# Designing an antibody against an I78 family peptidase inhibitor

The target is an I78 family peptidase inhibitor from Pseudomonadaceae: MSKPRCVVLLFVALFLAGCQWDPAATEAAGNMCDSQHVQHLLGRIATPQLLEQARELAGAQSARLLRPDQVVTLEHDSRRLNVHTDKDLKIQRLTCG

The starting antibody Fv, with each chain numbered sequentially (H: marks heavy, L: light, and target residues have no prefix): VH: QVQLQESGPGLVKPSETLSLTCTVSGFSSSTYFIHWVRQAPGKGLEWLGVIYSNGLTYYNTPFTSRLTISVDTSKNQFSLKLSSVTAADTAVYYCARFYNSALDHWGQGTLVTVSS VL: EIVLTQSPDFQSVTPKEKVTITCRASQSVDIFLHWYQQKPDQSPKLLIKHASTLESGIPSRFSGSGSGTDFTLTINSLEAEDAATYYCQQTYDDHTTFGQGTKLEIK

Predicted complex (target, then binder):
């Protein structure tokens, strides 16, 4: 039987697709940036140590700090964490790319 | 292979500025974090500060008025400047890579003596 | 500032014995506690990260445990080359700190 989040549970029909996330895909995603693991950092002040912790938690190969009005390269890198801040280094958004 | 090497003058006069360079190689990304740590003769490790390769820094509080850490990414070089030195600043100075929340590679260190 | 207090400051030890070094943090550092070995006239070397994860290339006689405020480094069968000074470090806070060090010598 599947995962606990399937509150409606079976019986209701089949255990539903909502419980179908794949543990192997989660492990494979560990080789790629996953910004869902770092959303708890919103509102924190970016420091070098926080940036490295965020990179590690996201499973990313690299991280970059992006301030307002900063010119961003157009290339996409699925292994890169983008940490978007305001002018005072307060983290506003965390994305992969 | 990740390598770090400190360099600079071994002797500095009191009240002058201590200036060191850390040259790094073997990093697979243009994004990296370097810490500076020093060790007075016979003493423990003292953290000075950290720099992210884009130039963002964070300094240990006692050093905020005297310490400047900078980077030249085109040369893979990090610099440490410590102004107004005294005999208390005599130490071996290390640079080290900060990766996965720990200092996993260290330079050999360079001894700086503040003469008086 | 998070203060790390190591114990003991110094220990003279016999080869093949088990050695235990402790590190106590003045407040919780979760698992962000790391152990370094420094042999005479050498740079520090990372042994254990995140309290218990052995760094690649480090002998399995080294192990670490703990979380929060109380941490232990264990050497399960001391070898002569393990004579060194050992430091704990926390990176939980942006202001990282080191313990004062524990020096091990061989009897």

All structures and binding outcomes here are computer predictions, not laboratory measurements.

## 1. What does H:T31N do in CDR-H1?

Prediction: Affinity is predicted to be much lower than for the starting design, which remains the current lead.

H:T31 rests against target A63 and hydrogen bonds to its backbone. Asparagine can also form hydrogen bonds, but it holds its polar atoms farther out and lacks threonine's methyl group. That geometry may fit poorly among the present neighbours, though the modelled complex is too uncertain to show how.

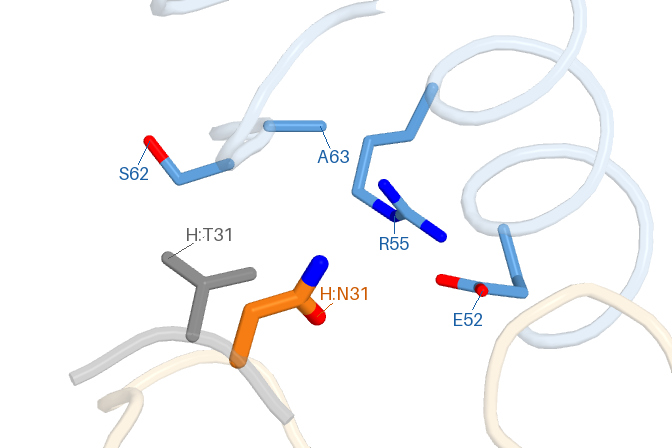
H:T31N, with the old side chain in gray, the new one in orange, and target E52, R55, S62 and A63 in blue. In every panel, a dashed line is a polar contact in that particular model; a bond that most other predictions lack is treated as absent in the text.

## 2. How does H:Y99F fare in CDR-H3?

Prediction: Predicted affinity is lower, so the tyrosine stays.

H:Y99 lies against target R55, a common pairing of an aromatic ring with arginine's flat, positively charged tip. Phenylalanine keeps the ring and drops only the hydroxyl. No hydrogen bond to the target is seen for that hydroxyl, and the new design cannot be placed reliably, so the contacts leave this loss unexplained.

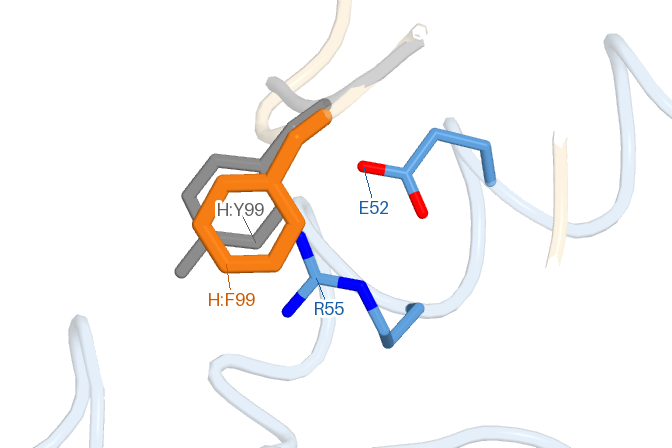
H:Y99F beside target E52 and R55.

## 3. What happens when H:T31W and H:F33K meet in CDR-H1?

Prediction: The pair has much lower predicted affinity and is set aside.

In the current lead, H:F33 covers P48, L51 and E52 on the target's helix, while H:T31 bonds to the A63 backbone. Lysine would bring a charge to a partly nonpolar patch, and tryptophan would need far more room than threonine. Either could be responsible, and no dependable arrangement of the complex emerges.

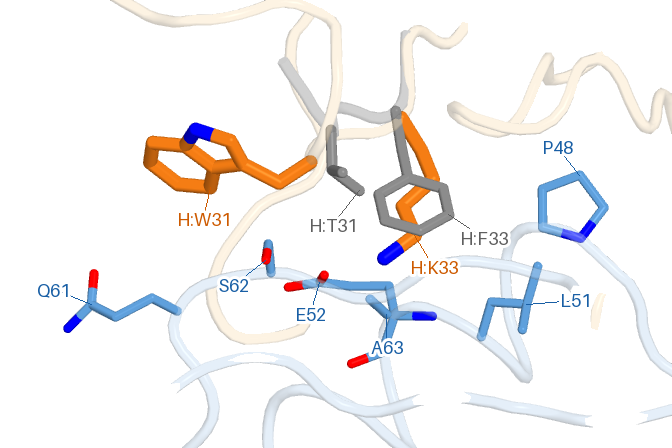
H:T31W and H:F33K overlaid on the earlier pose, near target P48, L51, E52 and A63.

## 4. What is the effect of H:Y99H in CDR-H3?

Prediction: Expected affinity is much lower, leaving the current lead unchanged.

Histidine offers a smaller, more polar ring than the tyrosine that meets target R55. It is generally a poorer partner for a positive charge over its face, which may matter here. Its own contacts are uncertain.

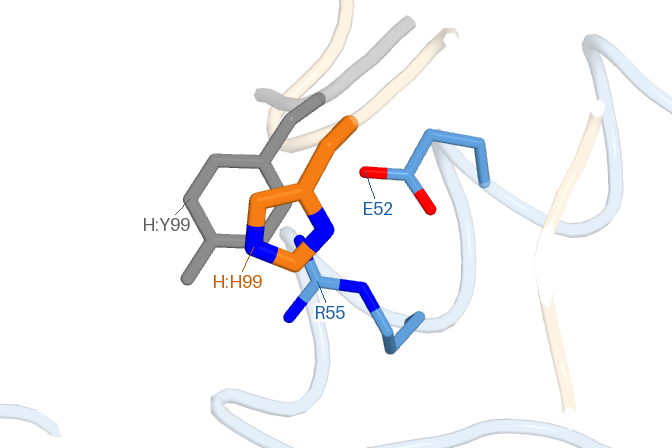
H:Y99H with target E52 and R55.

## 5. How does H:Y58F affect the design at CDR-H2?

Prediction: This replacement lowers predicted affinity and is not kept.

H:Y58 sits against target T47 and P48, where a loop runs into the helix. Phenylalanine could in principle do the same, but the design has no clear binding position. The hydroxyl may suit a partly exposed site or support the antibody's own loops; the contacts do not settle it.

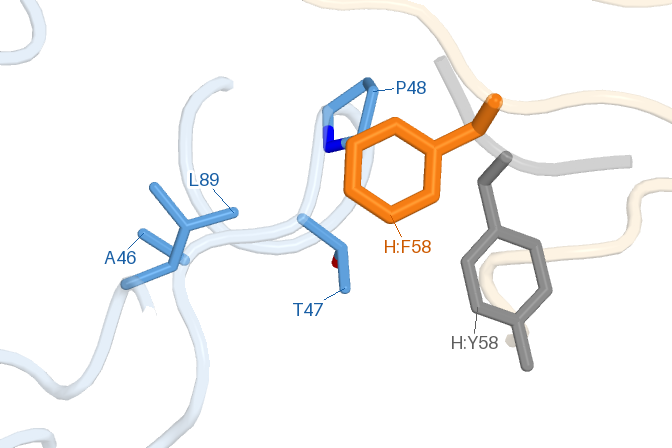
H:Y58F near target A46, T47, P48 and L89.

## 6. What follows from H:Y52D in CDR-H2 with H:Y99G in CDR-H3?

Prediction: Predicted affinity comes out much lower, and the starting design keeps the lead.

H:Y52 touches target P48 and L51 and hydrogen bonds to the backbone of A63 and L65, while H:Y99 leans on R55. This design removes both rings, and glycine may also loosen CDR-H3. The resulting complex is poorly defined, and the loss cannot be assigned to either replacement alone.

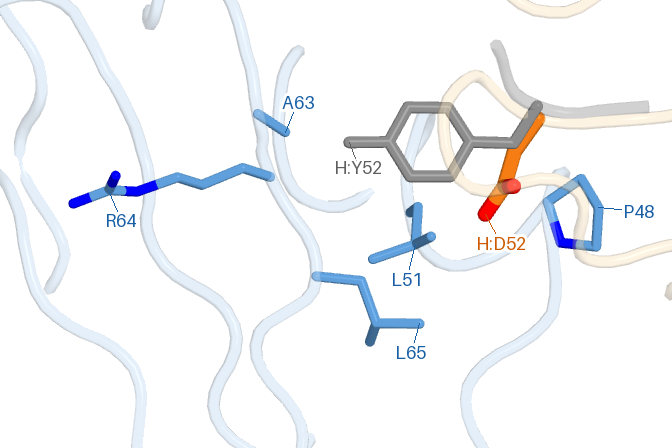
H:Y52D superimposed on the earlier pose, with target P48, L51, A63 and L65.

## 7. What does H:Y99E bring to CDR-H3?

Prediction: Glutamate gives much lower predicted affinity and is dropped.

An acid next to target R55 could form a salt bridge, but no trustworthy structure supports one. Target E52 is also close and could repel it. Alongside the histidine result, this suggests that a broad aromatic face suits the site better than an opposite charge does.

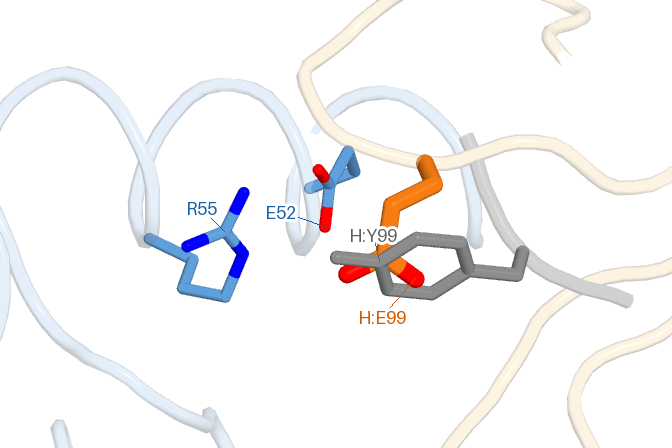
H:Y99E next to target E52 and R55.

## 8. How do H:V50Q in CDR-H2 and H:N100E in CDR-H3 perform together?

Prediction: Modelled affinity is much lower, so neither carries forward.

H:V50 makes a nonpolar contact with target P48. H:N100 hydrogen bonds to R55, bonds through its backbone to E52 and rests against E56. The new contacts cannot be read with confidence. Glutamate would put a negative charge near the target's acids, and glutamine would bring a longer, polar group to the proline, so both are plausible causes.

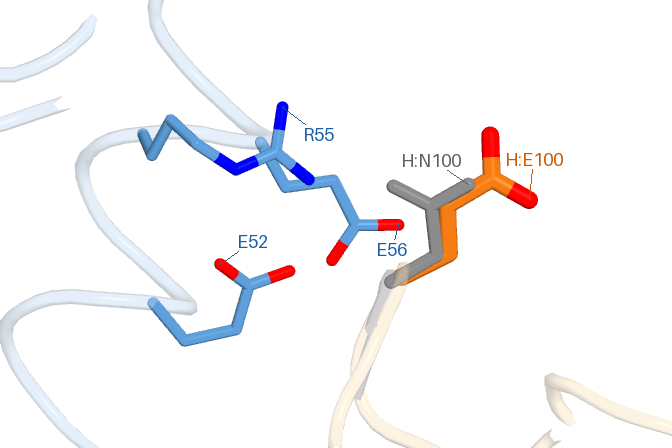
H:N100E laid onto the earlier pose, among target E52, R55 and E56.

## 9. What does L:F32L do in CDR-L1?

Prediction: Predicted affinity is much higher, and this design becomes the current lead.

L:F32 has no consistent contact with the target, and L:L32 only grazes Q53. So faint a touch does not explain so large a gain. Leucine stays hydrophobic while taking less room, which might let neighbouring loops settle against the helix.

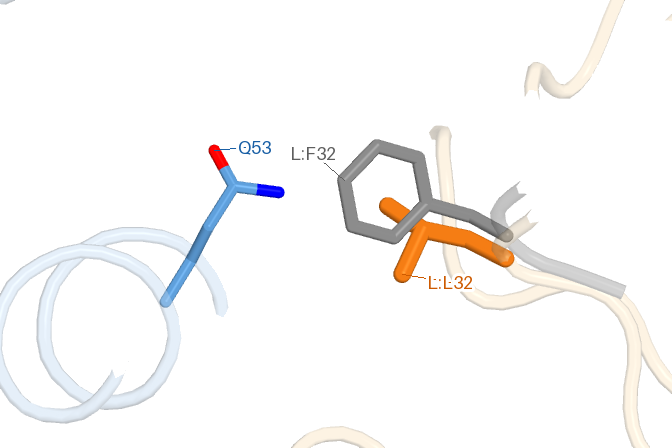
L:F32L beside target Q53.

## 10. What comes of pairing H:F33Y in CDR-H1 with H:F98M in CDR-H3?

Prediction: The pair has higher predicted affinity, and both replacements join L:F32L in the current lead.

H:Y33 covers target P48, L51 and E52 as phenylalanine did, and H:M98 retains the contacts with Q49 and E52. Elsewhere, H:T31 loses its packing against S62 and its bond to the A63 backbone, and H:Y58 slips off P48.

The gain therefore seems to lie in the quality of the fit. An added hydroxyl may suit the polar edge of the patch, or flexible methionine may follow the helix better than a rigid ring. Their contributions cannot be separated.

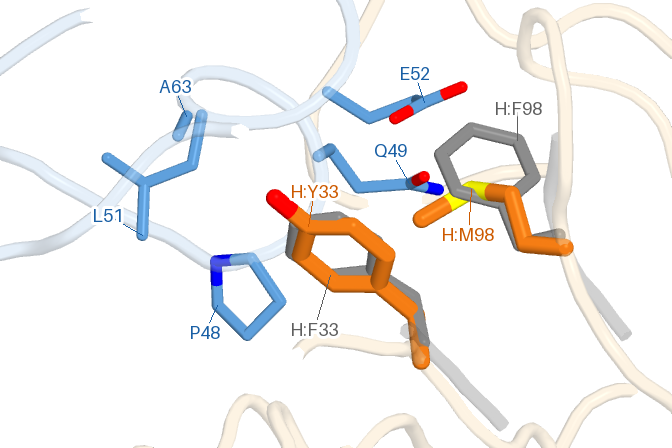
H:F33Y and H:F98M with target P48, Q49, L51 and E52.

## 11. How do H:T31M in CDR-H1 and H:L56Y in CDR-H2 fare?

Prediction: Affinity is expected to be much lower, and the current lead stands.

H:T31 only brushes target S62 and A63, whereas methionine reaches R64. H:Y56 meets T47, P48 and L89, just as leucine does. H:Y58 regains P48 and L:L32 settles against Q53, but H:Y52 loses P48. The larger side chains may displace their neighbours, a reminder that new contacts need not mean a better fit.

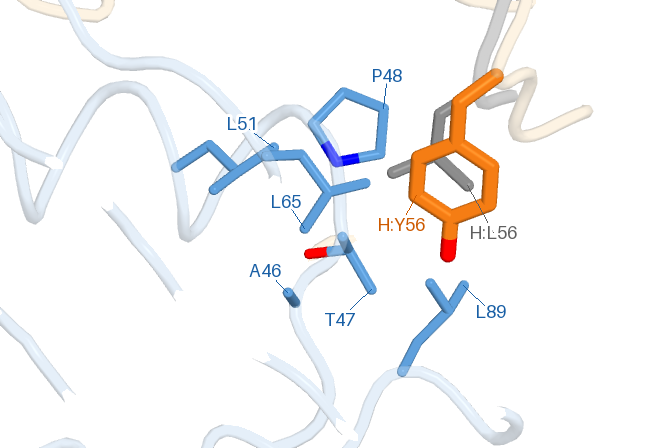
H:L56Y among target T47, P48, L51, L65 and L89.

## 12. What does H:Y99F do in CDR-H3 of the current lead?

Prediction: Predicted affinity is essentially unchanged, and tyrosine is retained.

Phenylalanine lies against target R55 as tyrosine does, suggesting that the ring is enough in this setting. The same replacement lowers predicted affinity in design 2, so its cost appears to depend on the surrounding residues.

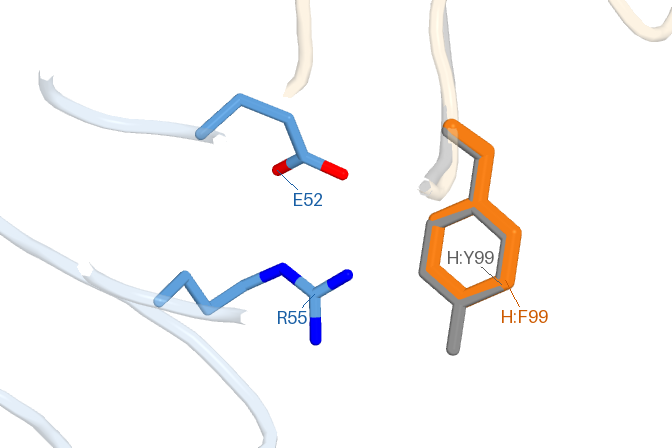
H:Y99F alongside target E52 and R55.

## 13. What happens with H:T31N in CDR-H1 plus H:Y52D in CDR-H2?

Prediction: Together they give higher predicted affinity, and both enter the current lead.

Where threonine only skims target S62 and A63, H:N31 hydrogen bonds to the A63 backbone. H:D52 gives up tyrosine's bond to that backbone and keeps just a light touch on P48 and L51. Around them, H:V50 and H:Y58 gain contact with Q49, H:L56 reaches L65, and H:M98 leaves Q49.

H:T31N alone fares badly in design 1, as does H:Y52D with H:Y99G in design 6. Perhaps shrinking H:52 lets asparagine take over the backbone bond while the rest of CDR-H2 moves closer. The replacements adopted in between could also be what allows this pair to work.

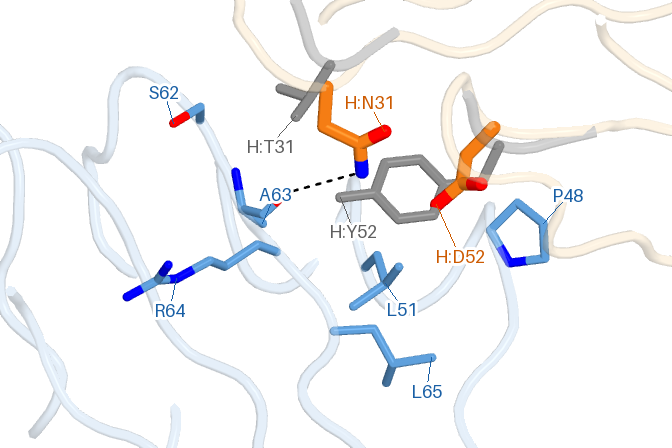
H:Y52D and H:T31N near target P48, L51, S62, A63 and L65.

## 14. What is the effect of H:N31L in CDR-H1 with L:T91Y in CDR-L3?

Prediction: Computed affinity is much lower, so both are discarded.

Leucine's side chain cannot make asparagine's hydrogen bond and scarcely reaches target A63. L:Y91 rests against Q49, but the backbone hydrogen bond between L:T91 and Q53 is gone. L:H50 also loses its bond to E56, and H:Y58 its contact with Q49. Trading polar links for bulk probably accounts for the drop, with each replacement's share unknown.

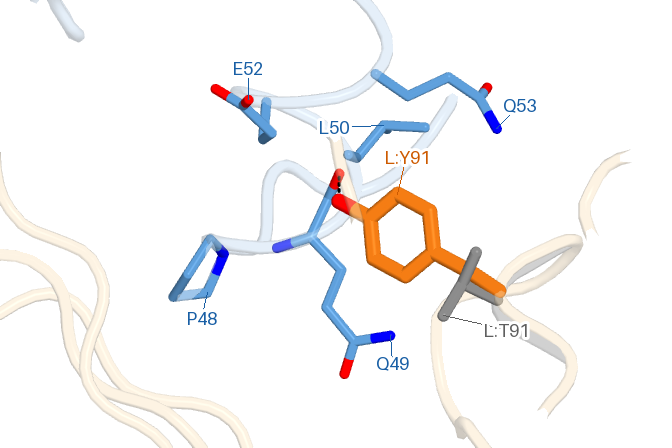
L:T91Y with the old antibody laid onto the new pose, near target Q49, L50, E52 and Q53.

## 15. How does the design respond to H:S30Q in CDR-H1 and H:S101H in CDR-H3?

Prediction: The result is much lower predicted affinity, and both serines stay.

H:S30 hydrogen bonds to target S62, which the longer glutamine hardly contacts. H:S101 sits lightly by E52, Q53 and E56, while histidine presses against E52 and Q53 and adds a backbone hydrogen bond to E52.

The changes spread: H:L56 gains L51 and H:M98 regains Q49, but H:V50 and H:Y58 lose Q49, and H:N100 loses E56. The missing serine bond, crowding along the helix, or both may outweigh the additions.

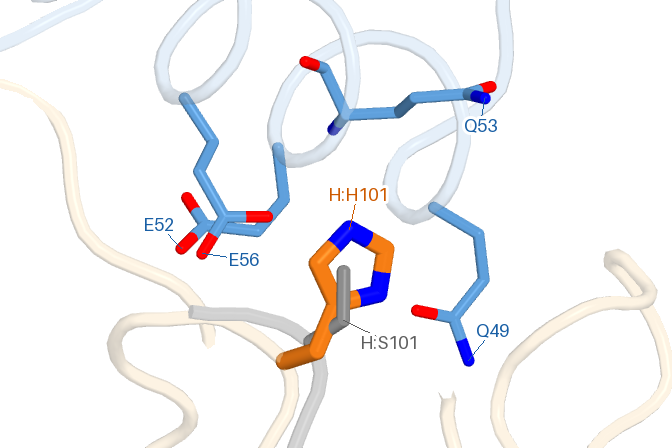
H:S101H beside target Q49, E52, Q53 and E56.

## 16. What do H:S30T in CDR-H1 and L:D94F in CDR-L3 do together?

Prediction: Predicted affinity is much lower, and the current lead is kept.

L:D94 nestles against target T47, hydrogen bonds to it and makes a backbone bond to Q49. Aspartate often suits the start of a helix, whereas phenylalanine is bulky and has no polar group. Threonine keeps the hydroxyl that H:S30 offers to S62, so it looks the milder change. Still, neither is tested alone, and the new complex is too uncertain to inspect.

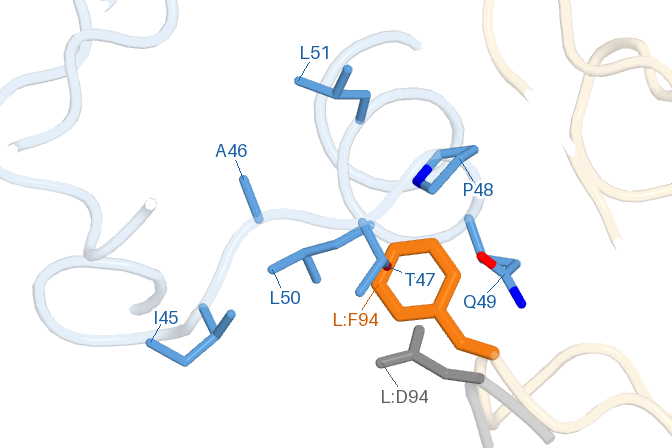
L:D94F overlaid on the earlier pose, near target A46, T47, P48 and Q49.

## The final design and what this target wants

Design 13 is the best overall, with a confidently modelled interface and much higher predicted affinity than the start. It carries H:T31N, H:F33Y, H:Y52D, H:F98M and L:F32L.

Final sequence: VH: QVQLQESGPGLVKPSETLSLTCTVSGFSSSNYYIHWVRQAPGKGLEWLGVIDSNGLTYYNTPFTSRLTISVDTSKNQFSLKLSSVTAADTAVYYCARMYNSALDHWGQGTLVTVSS VL: EIVLTQSPDFQSVTPKEKVTITCRASQSVDILLHWYQQKPDQSPKLLIKHASTLESGIPSRFSGSGSGTDFTLTINSLEAEDAATYYCQQTYDDHTTFGQGTKLEIK

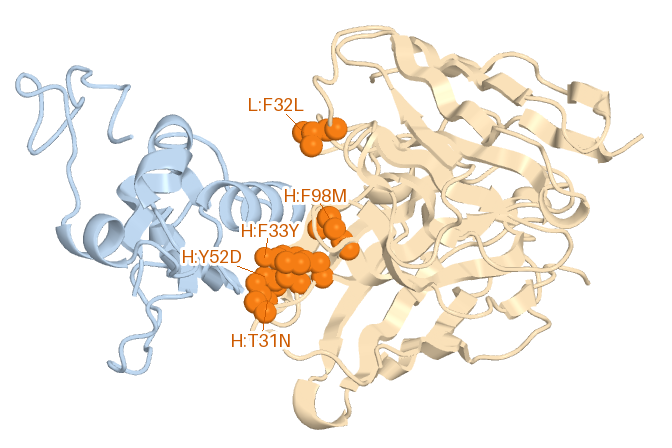
The whole final complex, with the target in pale blue, the antibody in pale orange and side chains that differ from the start as orange spheres.

The predictions favor aromatic and nonpolar side chains around the start of the target's helix. H:Y33 covers P48, L51 and E52, with H:V50 and H:Y58 alongside at T47 to Q49. H:L56 spans from T47 and P48 to the strand residues L65 and L89. Farther along, H:M98 meets E52, and R55 is best matched by an aromatic ring at H:99, with tyrosine the more dependable choice.

Around that core, they favor compact polar residues. H:S30 and H:N31 bond to the strand at S62 and A63, while L:D94 holds T47 and Q49. H:N100, L:T91 and L:H50 secure the polar stretch of the helix from E52 to E56. Leucine is preferred over phenylalanine at L:32, the only gain traced to a single replacement. H:N31 and H:D52 are supported only as a pair, as are H:Y33 and H:M98.

The predictions argue against histidine or glutamate at H:99 and, at least in the starting design, against removing the hydroxyl of H:Y58. Less certainly, because the evidence comes from paired replacements, they disfavor charges at H:33 and H:100 and bulky residues at H:31, H:101, L:91 and L:94. On this surface, close fit and intact hydrogen bonds appear to do more for predicted affinity than larger side chains do.